Fitting a helical minibinder to a Roseivirga DUF4252 protein

The surface covered by this binder spanned a set of strands and a neighbouring helix on a DUF4252 domain-containing protein from Roseivirga. It offered a hydrophobic patch between helix and strands, several lysines and glutamates, an arginine, and loops with both polar and greasy side chains.

The target sequence was: MNRIKSSVLLLTLLVIVACSGERSKISTGDSDYFDLASLLNDQIKYLTQTDAKLQKELTAQGANETLTIDPDSVKGWERQLKLFFEADINKIGYDGEYYQEQLPVINGLSKKIFAAKNQKHPVKVLECTYEGENLKEVRVSIKESNTVYEMTKEMSLHFNAEEHLIGFNIKGGESMAVKEDLNYSIVGTILY

The starting design was a 64-residue minibinder: MSESSRIKAEMLKAAIKEFSIQTDRLKALLMTGDFADISETQKYRKELLDLMDYLVKELAEAAK

Co-folded model of the target and the binder:
Amino acid sequence: MNRIKSSVLLLTLLVIVACSGERSKISTGDSDYFDLASLLNDQIKYLTQTDAKLQKELTAQGANETLTIDPDSVKGWERQLKLFFEADINKIGYDGEYYQEQLPVINGLSKKIFAAKNQKHPVKVLECTYEGENLKEVRVSIKESNTVYEMTKEMSLHFNAEEHLIGFNIKGGESMAVKEDLNYSIVGTILY
Amino acid sequence: MSESSRIKAEMLKAAIKEFSIQTDRLKALLMTGDFADISETQKYRKELLDLMDYLVKELAEAAK
């Protein structure tokens, strides 16, 4: 279903790229955006079924640690992917709040980009990269600010040729008037 | 300074102190915690930042 604000661009992009279908998602919301929550739930089923482990490398303020975690359950994996669930833009009330653009195929890769129309939305950009019909990467850019702080978060999910999650990355930064800056990086590797 | 402004200044000081405590908690959670605990701590830190933003604006307006 077309949005009037971006209907010409969205319709054109859908026609050029989506010869097989407009949307093939199980939605947790009422918008036409990428359904990150359903993707994550599907991955959690597979991660749990295969008894996968998670290796995390954490860097914060000059300290570095590596941990191997056994989430051991659906709930365990939900806790480990919580920050990505929070980046879902496919929510009730978000209809019309994001521009959508389908970029043409370059070097066998195509991208679908969702960009916030309003600076109030924390998720500024969500970008899905495909090789053919296979999802390869989801990138998320988050920014929040007010008179006392600025916070940024850059996150990504990475998938193999079978569309199974193989890793993730989170890089966060905060600057504020009342406390020193906080910078951190978290790299997750799925161990099947 | 008015009683209202004095109360708001004390609230701001308390919010900054609590935010510092929660920042130390976040730093610890980044090293050993899971993302659900990080998310909960970040939500509370965000509420404190919103409160500080409000109080700073109110005190600045009262100083005119």

The binder met the target with two helices and the loop between them. Its first helix lay against target residues including Met176, Leu182 and Tyr184. Its second began in the hydrophobic patch, crossed a charged stretch and reached the target's Asn146 and Thr147. All structures and outcomes here came from prediction, with no affinity measured. Each variant was made from the best design so far, the incumbent, and compared with it.

The first variant, D53H, was predicted to bind more weakly. The binder's Asp53, late in the second helix, had rested against the target's Asn146 and Thr147 and hydrogen bonded to both the backbone and the side chain of Thr147. Histidine kept a hydrogen bond to Thr147 but lost the backbone bond and the contact with Asn146. A small carboxylate is a good acceptor for backbone amides, which may explain the preference.

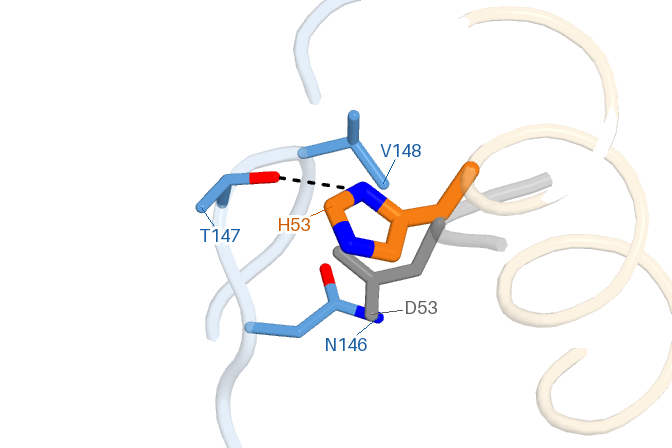
The D53H mutation, with the old side chain in gray, the new one in orange, and the target's Asn146, Thr147 and Val148 in blue. Only one of the repeated predictions is pictured each time, with dashes for its possible hydrogen bonds; the text counts only contacts that most of the models share.

D53Y, at the same position, also came out behind in the prediction. Tyrosine hydrogen bonded to the target's Thr147 and reached Val148, but the bond to the Thr147 backbone disappeared, as did a backbone hydrogen bond from the binder's Leu49 to the target's Asn146. New contacts elsewhere, with the target's Lys153 and Met176, apparently did not compensate.

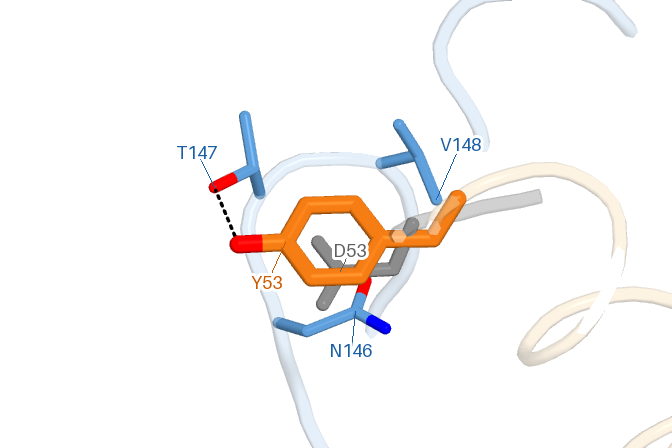
D53Y beside the target's Asn146, Thr147 and Val148.

M31L, near the end of the first helix, left predicted binding about the same. Methionine had touched the target's Ala63, Asn64 and Glu65, and leucine retained Ala63 and Glu65. Either hydrophobic side chain seemed adequate there, and the incumbent kept Met31.

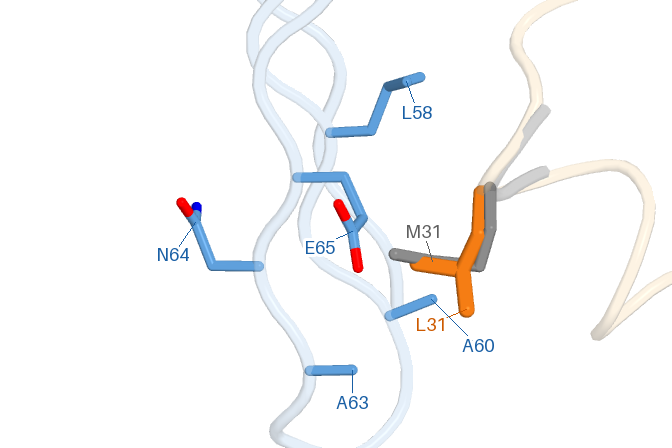
M31L with the target's Leu58, Ala60, Ala63, Asn64 and Glu65.

S5D made no appreciable difference in silico and was not carried forward. Position 5 sat early in the binder's first helix, where neither serine nor aspartate made lasting contact with the target.

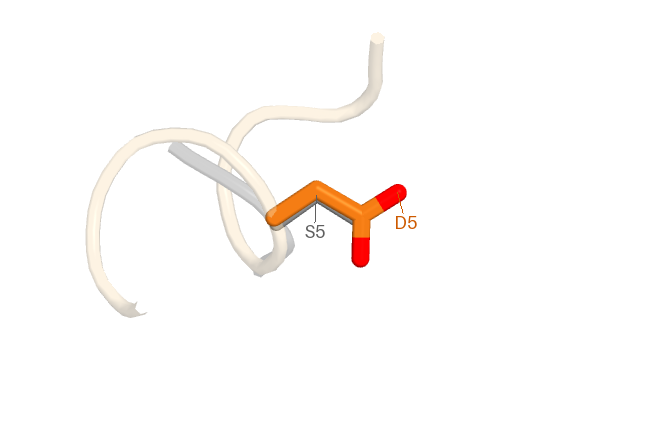
S5D, with no target residue near enough to be drawn.

S39K was predicted to impair binding severely. The binder's Ser39, in the second helix, had hydrogen bonded to the target's Glu86. The lysine variant could not be placed on the target with confidence, so its contacts were unknown. Lysine might seem a natural partner for glutamate, but it may have been too long for the space, or been repelled by the target's nearby Lys82.

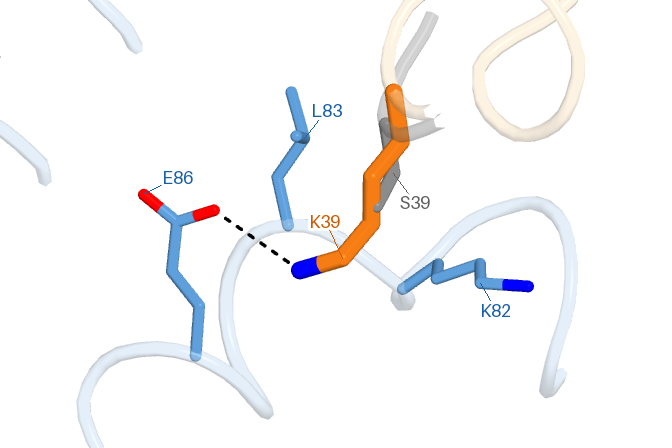
S39K with the target's Lys82, Leu83 and Glu86.

With D53Q, the design was expected to be a weaker binder. Glutamine touched and hydrogen bonded to the target's Asn146 but gave up the aspartate's bonds to Thr147. A longer, neutral polar side chain was apparently no substitute at this loop.

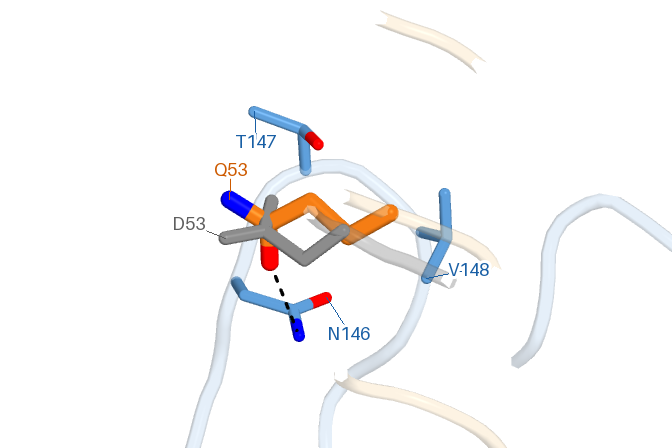
D53Q next to the target's Asn146, Thr147 and Val148.

S20W, in the first helix, underperformed in silico. Serine had only grazed the target's Lys179, whereas tryptophan lay against it, and the binder's Leu49 gained contact with the target's Met176. These added contacts did not explain the decline.

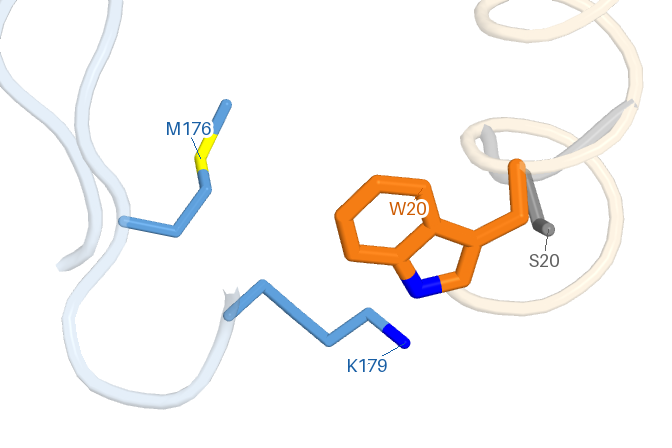
S20W near the target's Met176 and Lys179, with the old binder overlaid on the new pose.

F35L was predicted to bind much more tightly and became the incumbent. At the start of the binder's second helix, Phe35 had occupied the hydrophobic patch, touching the target's Lys56, Gln80, Leu83, Phe168, Ile170 and Ile186. Leucine gave up Lys56 and Phe168, kept the others and added Leu81. Elsewhere, the binder's Met31 reached the target's Leu58, its Thr32 made a backbone hydrogen bond to Lys56, and its Gln42 bonded to Lys153. The smaller, branched side chain plausibly fitted the patch better and let both helices settle against the target.

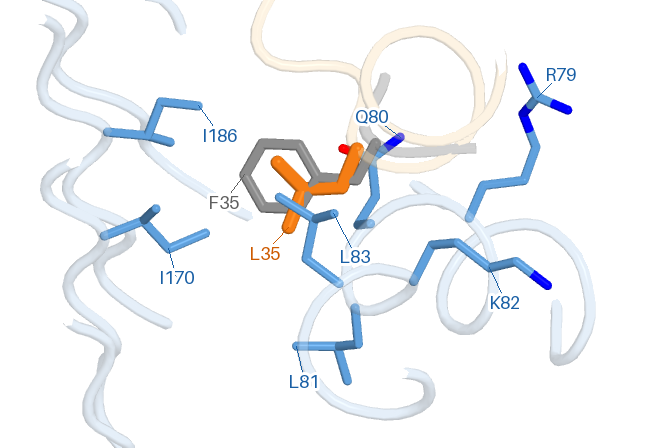
F35L among target residues including Gln80, Leu81, Leu83, Ile170 and Ile186.

Adding F19L gave a variant that came out ahead in the prediction, so the incumbent now carried both leucines. Phe19, in the binder's first helix, had leaned on the target's Met176 and Lys179, while leucine merely brushed Met176. The contacts offered no clear reason for the gain, though the aromatic ring may have been an awkward fit.

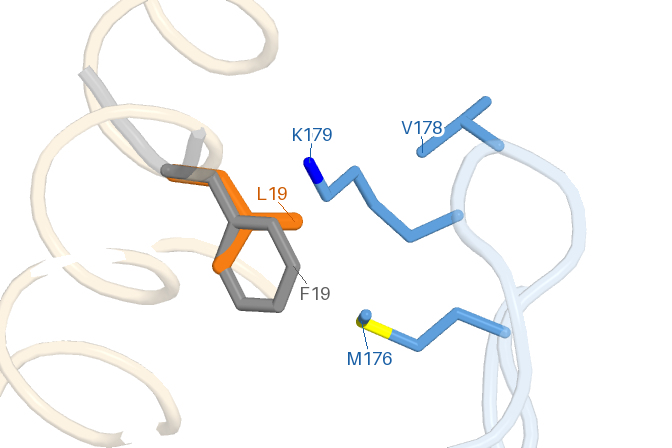
F19L with the target's Met176, Val178 and Lys179.

Q42R, in the second helix, was predicted to bind more weakly than this new incumbent. Glutamine had hydrogen bonded to the target's Lys153 and Tyr184. Arginine instead formed salt bridges with Glu86 and Glu144, but it brought a positive charge close to Lys153, and the binder's Lys46 lost its own bridge to Glu144. A neutral amide probably suited this mixture of charges better.

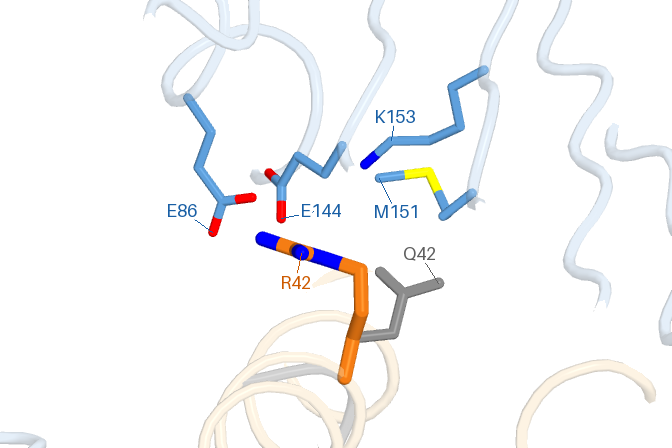
Q42R among the target's Glu86, Glu144, Met151 and Lys153, with the old binder overlaid on the new pose.

In the binder's connecting loop, D34A was predicted to impair binding. Aspartate had formed a salt bridge with the target's Arg79, which alanine could only rest against. The binder's Leu35 gained a backbone hydrogen bond with Arg79, but Thr32 lost its bond to the target's Lys56. The charge pair may have helped hold the loop in position.

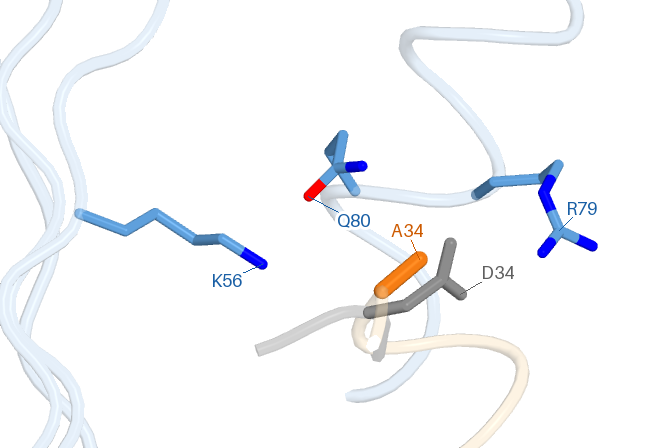
D34A with the target's Lys56, Arg79 and Gln80.

I38Q came out behind in the prediction. Ile38, about a turn beyond Leu35 in the binder, had made only light contact with the target's Leu83 and Ile186, and glutamine just skimmed Ile186. Although the binder's Met52 gained contact with the target's Val148, Leu35 lost Ile186 and Thr32 lost its bond to Lys56. Isoleucine may therefore have supported the packing around it.

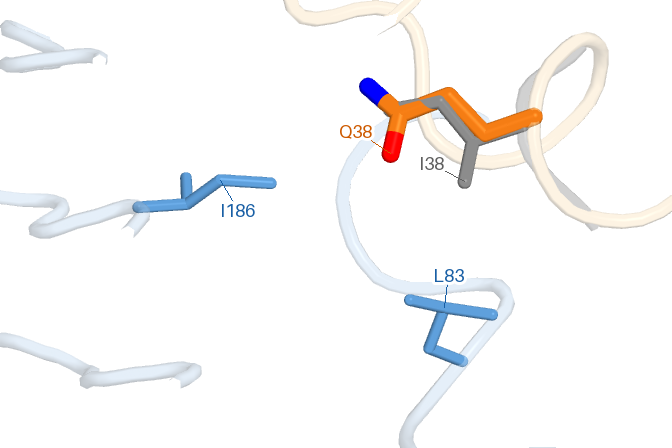
I38Q beside the target's Leu83 and Ile186.

D53Y, tried again with both leucines present, underperformed in silico. Tyrosine lay against the target's Val148 without the aspartate's hydrogen bonds to Thr147. The binder's Leu49 once more gained contact with Met176 and lost its backbone bond to Asn146. The preference for aspartate had survived the changes elsewhere.

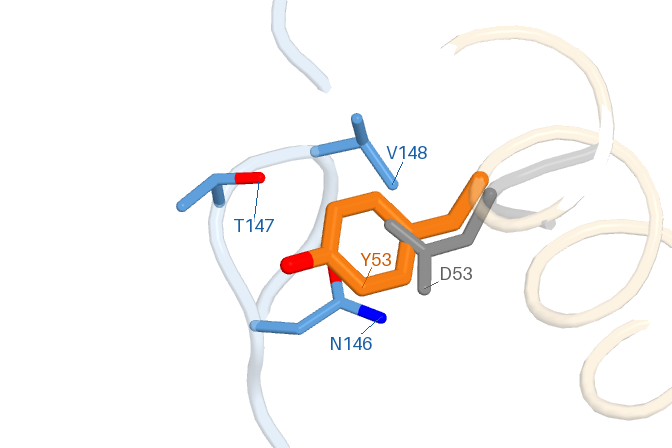
D53Y near the target's Asn146, Thr147 and Val148, with the old binder overlaid on the new pose.

The I38S variant was expected to be a far weaker binder. Serine exchanged the light hydrophobic contacts for a hydrogen bond to the target's Lys56. Along the binder's first helix, Leu26, Leu30 and Met31 lost contact with the target's Leu182, Ala60 and Leu58, respectively, while new contacts included a salt bridge from the binder's Asp24 to Lys179. A small polar residue beside the hydrophobic patch seemed to shift how the whole binder sat.

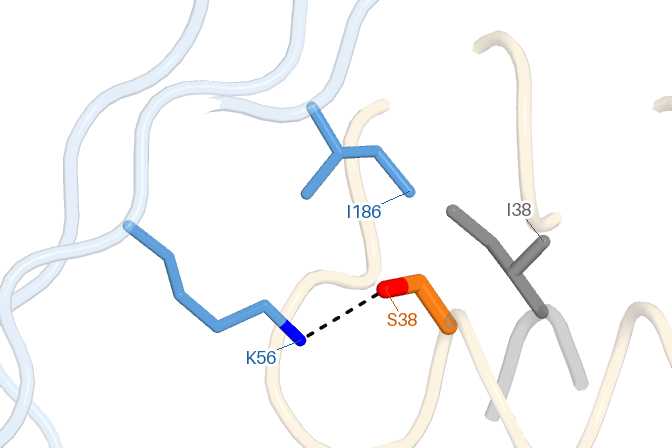
I38S with the target's Lys56 and Ile186, with the old binder overlaid on the new pose.

L49R, in the second helix, was predicted to bind more weakly. Arginine preserved the leucine's backbone bond to the target's Asn146 and its contact with Tyr149, and added a salt bridge to Glu174. However, the binder's Lys46 lost its bridge to Glu144, as it had with Q42R. Since the binder's Arg45 already paired with Glu174, another positive charge may have added little.

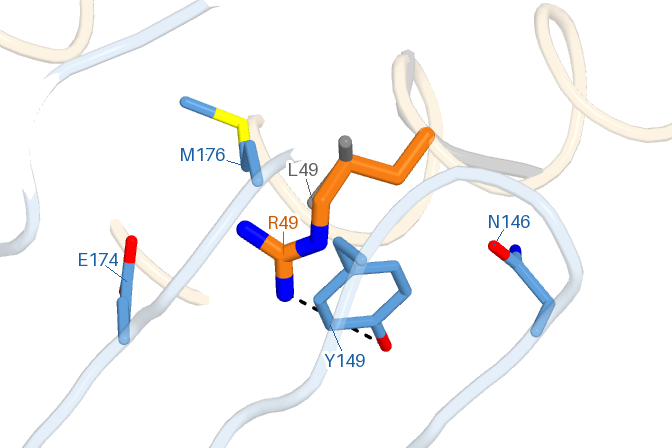
L49R among the target's Asn146, Tyr149, Glu174 and Met176, with the old binder overlaid on the new pose.

The best design overall carried F35L and F19L. It was predicted to bind much more tightly than the start, and its interface was modelled with confidence.

Its sequence was: MSESSRIKAEMLKAAIKELSIQTDRLKALLMTGDLADISETQKYRKELLDLMDYLVKELAEAAK

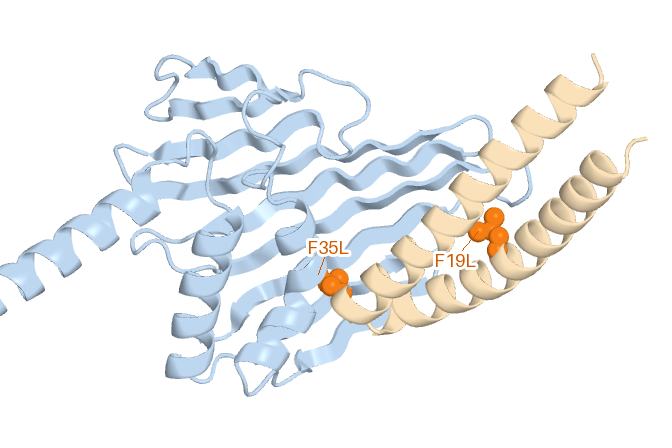
The final complex, with the target in pale blue, the binder in pale orange, and the side chains changed by F19L and F35L as orange spheres.

Taken together, the predictions favored moderately sized aliphatic side chains at the hydrophobic patch: leucine at binder position 35 against the target's Leu81, Leu83, Ile170 and Ile186, with isoleucine beside it at 38. Leucine was also preferred to phenylalanine at 19. The binder's Leu26, Leu30 and Met31 covered the target's strands, with leucine tolerated at 31.

Around that core, the predictions favored compact polar partners on the binder: Asp34 for the target's Arg79, Ser39 for Glu86, Gln42 for Lys153 and Tyr184, and Asp53 for Thr147. They disfavored tryptophan at 20, polar residues at 38, every tested replacement for Asp34 or Asp53, and added positive charge at 39, 42 or 49, even where it created a new salt bridge.